Shaping a minibinder for a TfoX N-terminal domain-containing protein

The site on this TfoX N-terminal domain-containing protein poses a mixed chemical problem. Its strands and loops present aromatic rings and prolines alongside lysines and exposed polar groups. Covering a ring releases water and is usually favorable, but covering a charge or a backbone amide is costly unless it gets a new partner. A binder has to manage both on one small surface.

Target sequence: MAQPYLDNLTALLERTAPDLGEGDVVECRHFFSGAATYVNGRIFMSLTPVGLALKLSETRRDALMAAGGTALRYFPKGPVKTDYVVLPETLTDAVIATLIVESAAYARAQPLPTKKTKTKARSRSGS

Starting design, a 64-residue minibinder with three helices: QNSYRERFERRLFRYYVRKFMKGTINARDMRRLRRLIRRLSRSIGGFSRRERRLFQQVADALDL

Folding the sequences together gives this model.
Amino acid sequence: MAQPYLDNLTALLERTAPDLGEGDVVECRHFFSGAATYVNGRIFMSLTPVGLALKLSETRRDALMAAGGTALRYFPKGPVKTDYVVLPETLTDAVIATLIVESAAYARAQPLPTKKTKTKARSRSGS
Amino acid sequence: QNSYRERFERRLFRYYVRKFMKGTINARDMRRLRRLIRRLSRSIGGFSRRERRLFQQVADALDL
């Protein structure tokens, strides 16, 4: 029976109610067989068969791995997602809420792709 | 002309994504997948809504 990852991730956000700021657009989307959360179009959290994973600073990732977290790899032979950590299952909702706020801020601080507002392909005219 | 290229590139995309999701993709094909995603991001004509969604998911998984 398939897991309702999108519903579960949405429910996690509702019950942890992280303070993500009034100016940010946060949404959950389907992501392969699971779900992911985006802030202003930037993925920062995913809930998939490999666990609940957050994009976080190296210092935070190291601390979480020492506490039972693991590296994120979505698929065998795919890349290790070095900016993410899979959270240990022992964390409380209060701790998860704090990590979600930290993760969204970390993701917002990363360099933007240079083509977010405009692409070179737009100059080709649609005529 | 452009529709033939789009169909070919969409088939290549699906081929590499299937290998990626199955865990059978090698390093060379992973580099080709990344390159293909970057190229396709500039032209999304002809993609269905579901194909665009899959495209974005793979791009997000690969930080592209």

All structures and outcomes here come from computation, and none from experiment.

At the start, binder helix 1 lays Phe20 against target Phe75 and Gly78, and Met21 against target Phe32 and Phe75. Binder helix 3 and the following loop supply Gln57, Val58, Asp60, Ala61, Leu62 and Asp63, which together meet target His30, Phe31, Phe32, Tyr38, Ile43, Pro79 and Lys81. Each candidate is made from the best design so far and compared with it, and every replacement is in the binder.

1. We look at R34K, in helix 2, where the arginine grazes target Pro79. The predicted call is reduced binding. The candidate has no reliable placement on the target, so its contacts cannot be read. Lysine keeps the charge, which suggests that arginine's reach or hydrogen bonding matters, though so faint a contact explains little. The starting design stays.

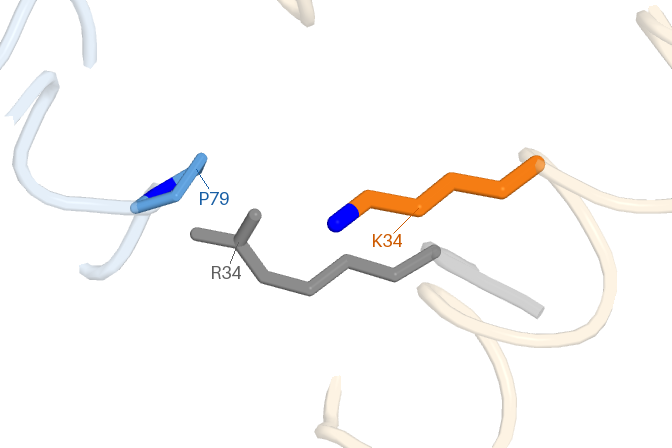
R34K beside target Pro79, with the old side chain gray, the new one orange and target residues blue, as in all the close-ups. Only one of the repeated predictions is pictured each time, with dashes for its possible hydrogen bonds; the text follows the consensus of the predictions, so the two can differ.

2. Let's talk about V58T, in helix 3, where the valine rests against target Phe32. It is predicted to help binding. The binder shifts, and Thr58 only brushes that ring. Threonine keeps valine's branched shape while trading a methyl group for a hydroxyl, so the benefit may lie in how the helix settles; no new bond accounts for it. V58T is carried forward.

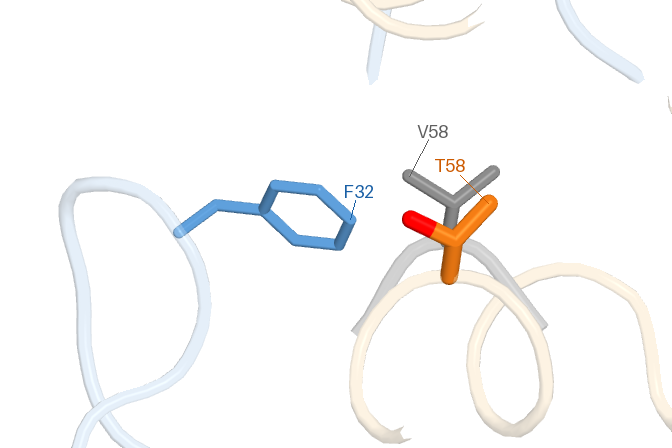
V58T beside target Phe32.

3. Q56R replaces a helix 3 glutamine that has no lasting contact with the target. Predicted affinity goes down. Arg56 finds no steady partner either, but the binder moves. Its Phe20 and Ile25 gain contact with target Lys77, while its Asp60 loses target Tyr38 and Ile43 and its Ala61 loses a backbone hydrogen bond to target Lys81. The helix 3 contacts appear to be worth more than those gained, and Gln56 stays.

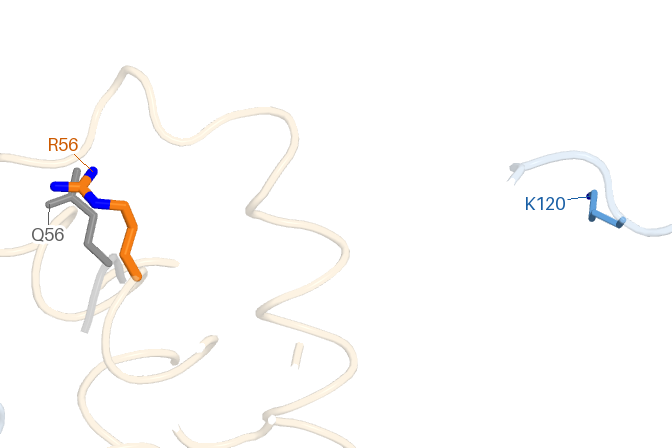
Q56R with target Lys120.

4. Under evaluation is S43N+I44R+Q57F. Binder loop residues Ser43 and Ile44 skim target Arg122, while Gln57 lies against target Phe31 and Phe32 and hydrogen bonds to the backbone of target His30 and Phe32. The result is modelled as a far looser binder, with no dependable bound arrangement, and is dropped. A bulky ring at the closely engaged position 57 is a plausible cause, but the three effects cannot be separated.

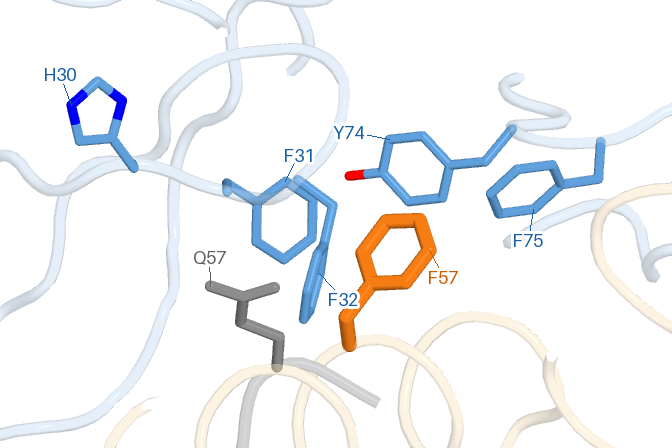
Q57F among target His30, Phe31, Phe32, Tyr74 and Phe75.

5. Q57L+A61L+L62M alters the contact face of helix 3. Gln57 meets target His30 through Phe32, Ala61 touches target Phe32 and makes a backbone hydrogen bond to Lys81, and Leu62 covers target Pro79. Against the best design so far, the computed outcome is a large loss. No convincing complex forms in the model. Leucine may overfill the space that suits alanine at 61, although either other replacement could contribute. None is kept.

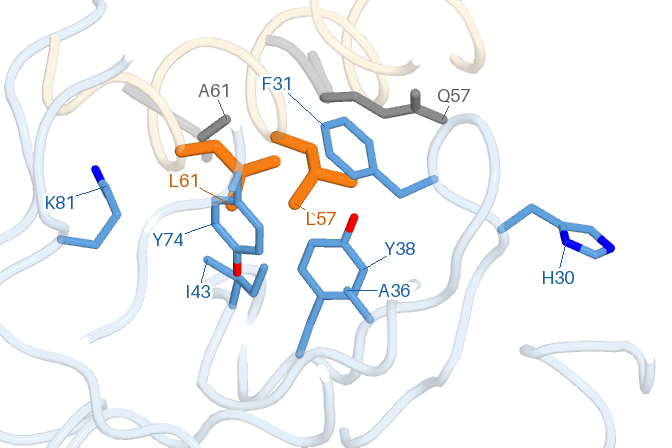
Q57L+A61L with target His30, Phe31, Tyr38, Ile43, Tyr74 and Lys81.

6. We turn to I25Y+I44Q+Q57F. The two loop isoleucines lightly touch target Lys77 and Arg122, respectively, and Gln57 holds the target's His30 to Phe32 stretch. The prediction is sharply reduced binding. The candidate cannot be placed with confidence and is set aside. Phe57 has now accompanied a large loss with different partners, which strengthens the suspicion against it without isolating it.

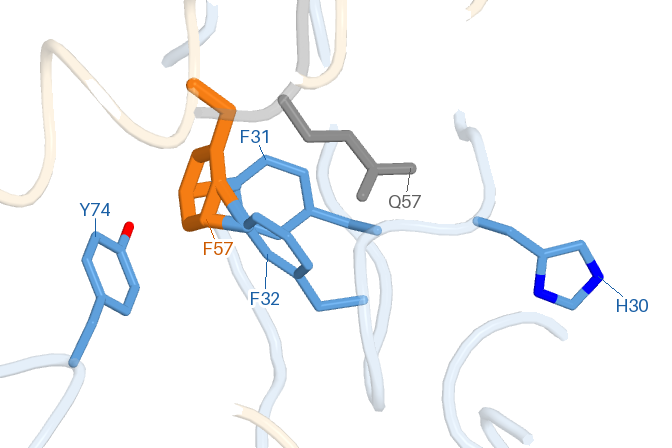
Q57F with target His30, Phe31, Phe32 and Tyr74.

7. Consider R34Y+R38K+A59L. Arg34 grazes target Pro79, while Arg38 in helix 2 and Ala59 in helix 3 make no persistent contact. The combination is expected to hurt binding. Tyr34 still only grazes the proline, and the other two remain unengaged. As the binder shifts, its Ile25 meets target Lys77 and its Asp60 meets target Phe31, but the hydrogen bonds from Asp60 to target Tyr38 and from Ala61 to target Lys81 disappear. As in candidate 3, extra packing seems not to repay those bonds, and the candidate is dropped.

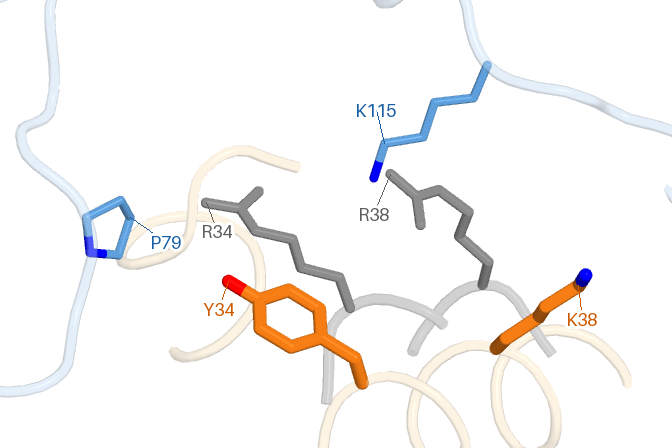
R34Y+R38K with target Pro79 and Lys115.

8. G45W puts the largest side chain in place of a loop glycine that has no regular target partner. Predicted affinity stays about the same. Trp45 has no such partner either, although the binder shifts and its Ala61 reaches target Tyr74. A large hydrophobic group presumably offers little unless it finds a surface to cover. Gly45 is retained.

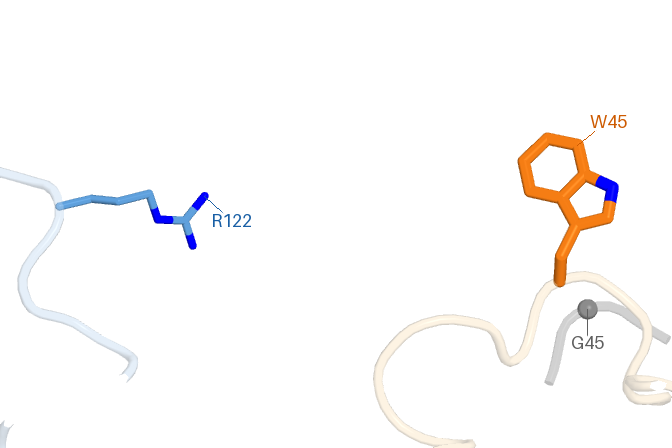
G45W with target Arg122.

9. The candidate is F20K+I44V+L54I. Phe20 lies on target Phe75 and Gly78, Ile44 skims target Arg122, and Leu54 in helix 3 leans on target Phe32. It is predicted to be a much looser binder than the best design so far. No trustworthy placement emerges. Putting a charge where a ring covered nonpolar surface is probably costly, and altered branching at 54 may add to the cost. All three replacements are discarded.

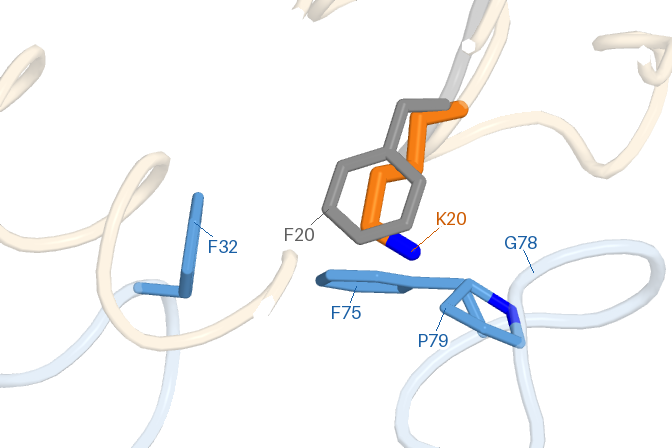
F20K, laid onto the earlier design's pose, with target Phe32, Phe75, Gly78 and Pro79.

10. G23M+R42A+I44A changes peripheral positions: loop residue Gly23 brushes target Pro76 and Lys77, and Arg42 and Ile44 brush target Arg122. The predicted outcome is a heavy loss. The bound arrangement is too uncertain to supply an explanation. Glycine allows backbone turns and close approaches that methionine may not, so position 23 is one possible cause. Nothing is carried forward.

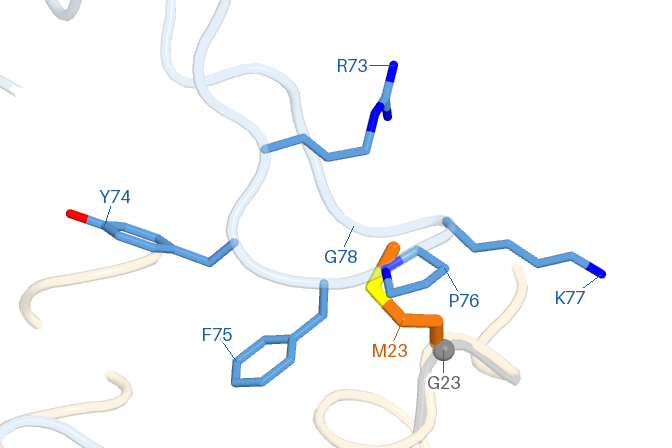
G23M, laid onto the earlier design's pose, beside the target stretch from Arg73 to Gly78.

11. We look at F20Y+I44Q+Q57I. Phe20 covers target Phe75 and Gly78, Ile44 skims target Arg122, and Gln57 combines backbone hydrogen bonds with packing on target Phe31 and Phe32. The predicted call is enhanced binding. Tyr20 keeps the old ring's contacts, Gln44 has no steady partner, and Ile57 rests on both phenylalanines without the hydrogen bonds. The binder shifts, bringing its Ala61 against target Tyr74. Preserving a ring at 20 and compact packing at 57 may permit a better fit, but the credit belongs to the set. This becomes the best design so far.

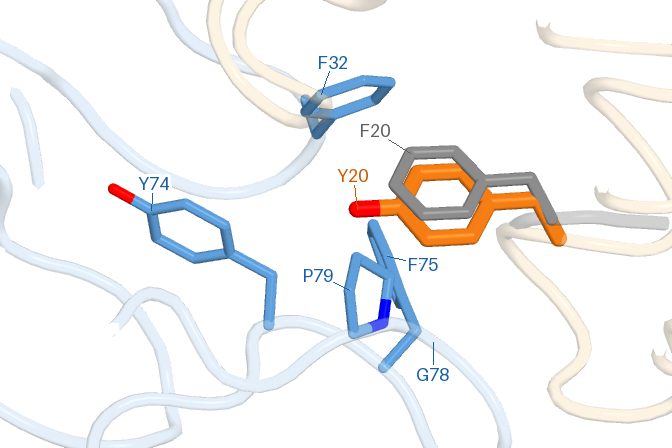
F20Y with target Phe32, Tyr74, Phe75, Gly78 and Pro79.

12. Let's take G46R+Q56D+I57Q. Loop residue Gly46 and helix residue Gln56 have no stable contacts, and Ile57 sits on target Phe31 and Phe32. The set makes no clear difference to predicted binding. Arg46 and Asp56 stay unengaged, while Gln57 keeps the packing and recovers its bonds to the backbone of target His30 and Phe32. Those bonds may just repay the cost of taking an amide out of water, though the other replacements could mask an effect. Ile57 stays, as do Gly46 and Gln56.

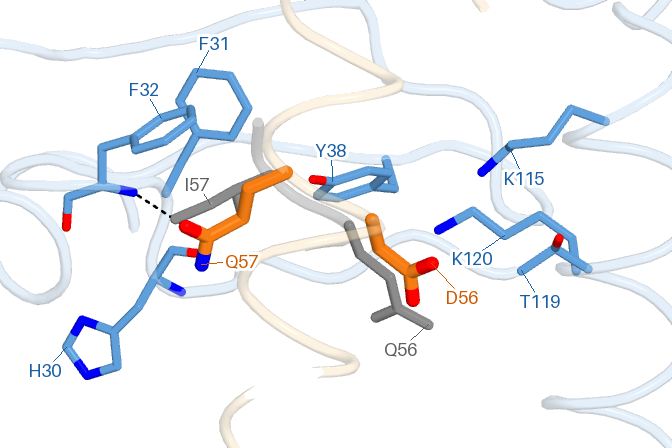
I57Q+Q56D with target His30, Phe31, Phe32, Tyr38, Lys115, Thr119 and Lys120.

13. Y4R replaces a tyrosine early in helix 1, away from the target. Computed affinity is essentially unchanged. Arg4 makes no lasting contact either, which probably explains why exchanging a ring for a charge matters so little here. The replacement is not adopted.

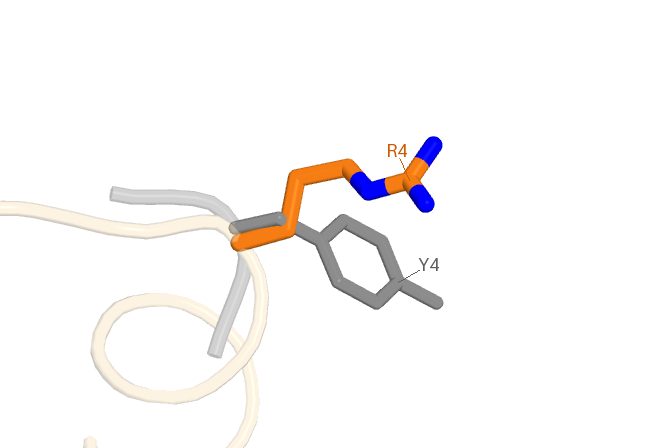
Y4R, with the old binder laid onto the new pose and no target residue near enough to draw.

14. Here we evaluate Q44R, at a loop glutamine with no consistent target contact. The modelled binder is about as tight as the best design so far. Arg44 only glances off target Lys118. This single replacement suggests that arginine at 44 was not the main trouble in candidate 4, although the surrounding design differs. Gln44 remains.

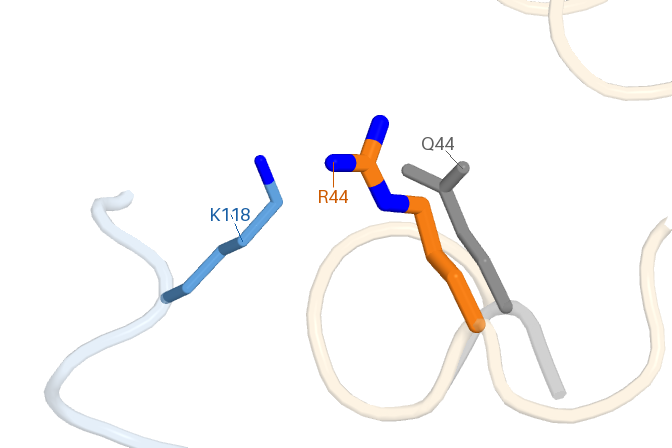
Q44R beside target Lys118.

15. E9D+S41V+Q56D changes one residue in each helix, none in steady contact with the target. The predicted outcome is a wash. Asp9 remains unengaged, Val41 lies against target Lys118, and Asp56 brushes target Thr119. These partners belong to the target's polar, lysine-rich tail, which may be too mobile to reward contact. The best design so far is unchanged.

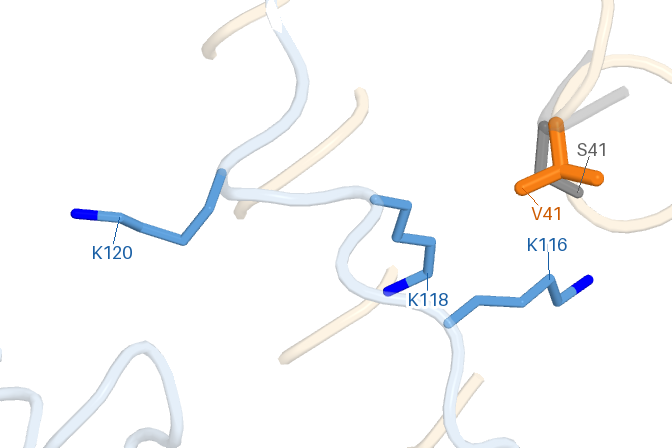
S41V with target Lys116, Lys118 and Lys120.

16. We turn to Y20L+I57R+D63E. Tyr20 covers target Phe75 and Gly78, Ile57 covers target Phe31 and Phe32, and Asp63 forms a salt bridge with target Lys81. The prediction is greatly reduced binding. Leu20 keeps only Phe75, Arg57 still lies along both rings, and Glu63 has a backbone hydrogen bond to Lys81 in place of the salt bridge. Binder Asp60 gains target Phe31, but binder Met21 loses target Phe75, and binder Ala61 loses target Phe32 and its bond to Lys81. Thinner aromatic coverage and the missing charge pair are both plausible causes. The set is rejected.

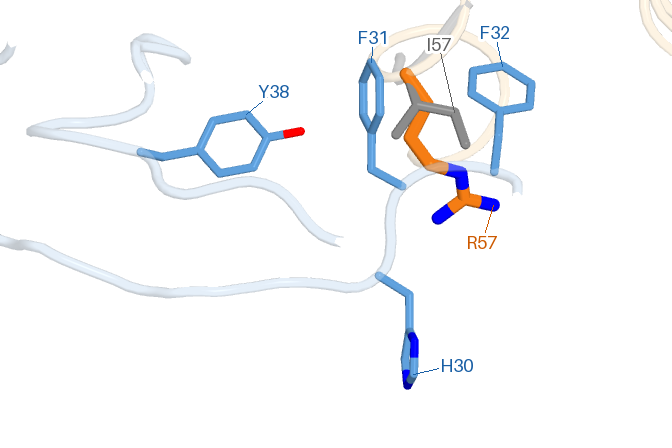
I57R with target His30, Phe31, Phe32 and Tyr38.

17. Let's talk about F55L, at a helix 3 phenylalanine that does not engage the target. It leaves predicted binding about where it was. The binder shifts, but Leu55 gains no partner. Leucine probably preserves enough hydrophobic character for whatever this position does within the binder. Phe55 is kept.

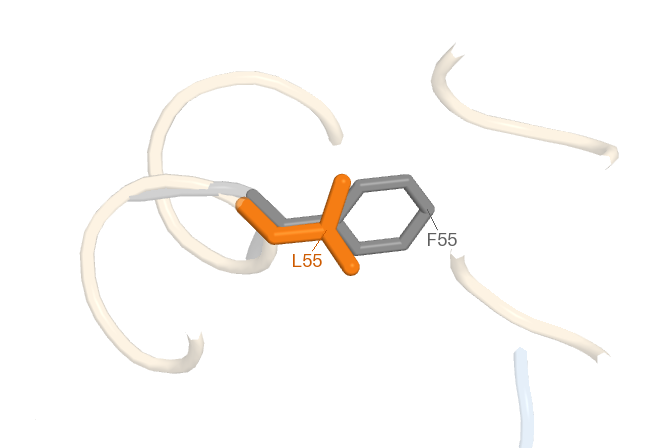
F55L, with no target residue close enough to draw.

18. I57V removes one carbon from the side chain resting on target Phe31 and Phe32. Predicted affinity holds roughly level. Val57 reaches both rings, suggesting that a smaller branched group is enough to cover them. Ile57 is retained.

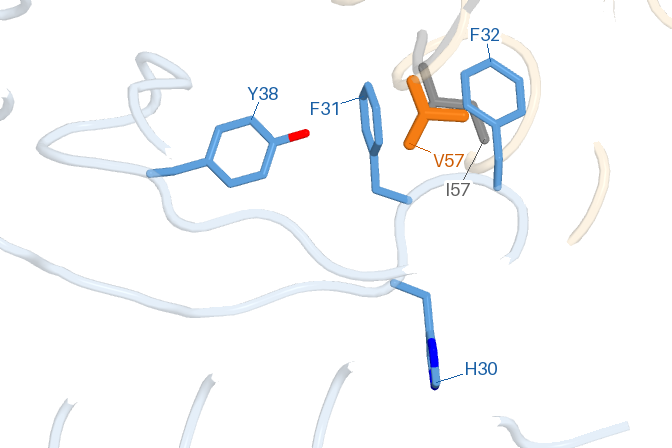
I57V with target His30, Phe31, Phe32 and Tyr38.

The best design overall is candidate 11, which carries F20Y+I44Q+Q57I+V58T relative to the start. It is predicted to bind far better than the starting design, and its interface is modelled with confidence.

Final sequence: QNSYRERFERRLFRYYVRKYMKGTINARDMRRLRRLIRRLSRSQGGFSRRERRLFQITADALDL

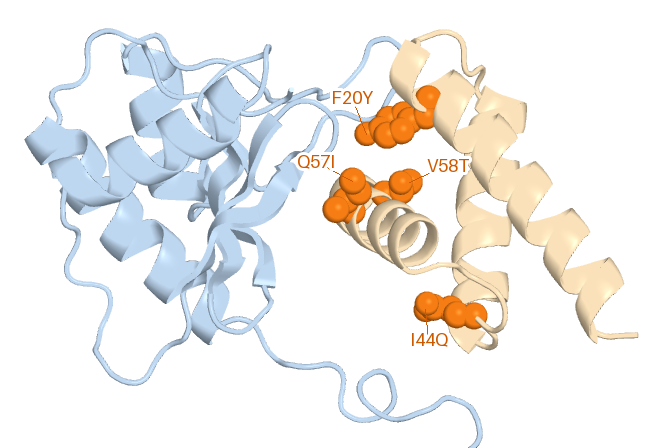
The whole final complex, with the target pale blue, the binder pale orange and the side chains that differ from the start as orange spheres.

The predictions favor a binder that covers the target's aromatic patch closely. Target Phe32 is central, surrounded by binder Met21, Leu54, Ile57 and Ala61. Binder position 20 appears to want an aromatic ring spanning target Phe75 and Gly78, while binder Ile25 and Leu62 extend the nonpolar contact to target Lys77 and Pro79. Position 57 accepts isoleucine or valine, and apparently glutamine, so hydrogen bonding there seems optional. At 58, threonine is favored over valine.

The favored designs also keep a polar edge. Binder Asp60 hydrogen bonds to target Tyr38 and rests on Ile43, while target Lys81 takes backbone hydrogen bonds with binder Asp60 and Ala61 and a salt bridge with binder Asp63. Shifts that trade these bonds for packing elsewhere accompany weaker predicted binding.

In the binder, the predictions argue directly against Lys34 and Arg56. They cast doubt on lysine or leucine at 20, methionine at 23, phenylalanine, leucine or arginine at 57, leucine at 61 and glutamate at 63, although each appears only in combinations. New contacts with the target's tail bring no clear predicted gain, so the priority is compact packing on the aromatic patch with the bonds to target Tyr38 and Lys81 intact.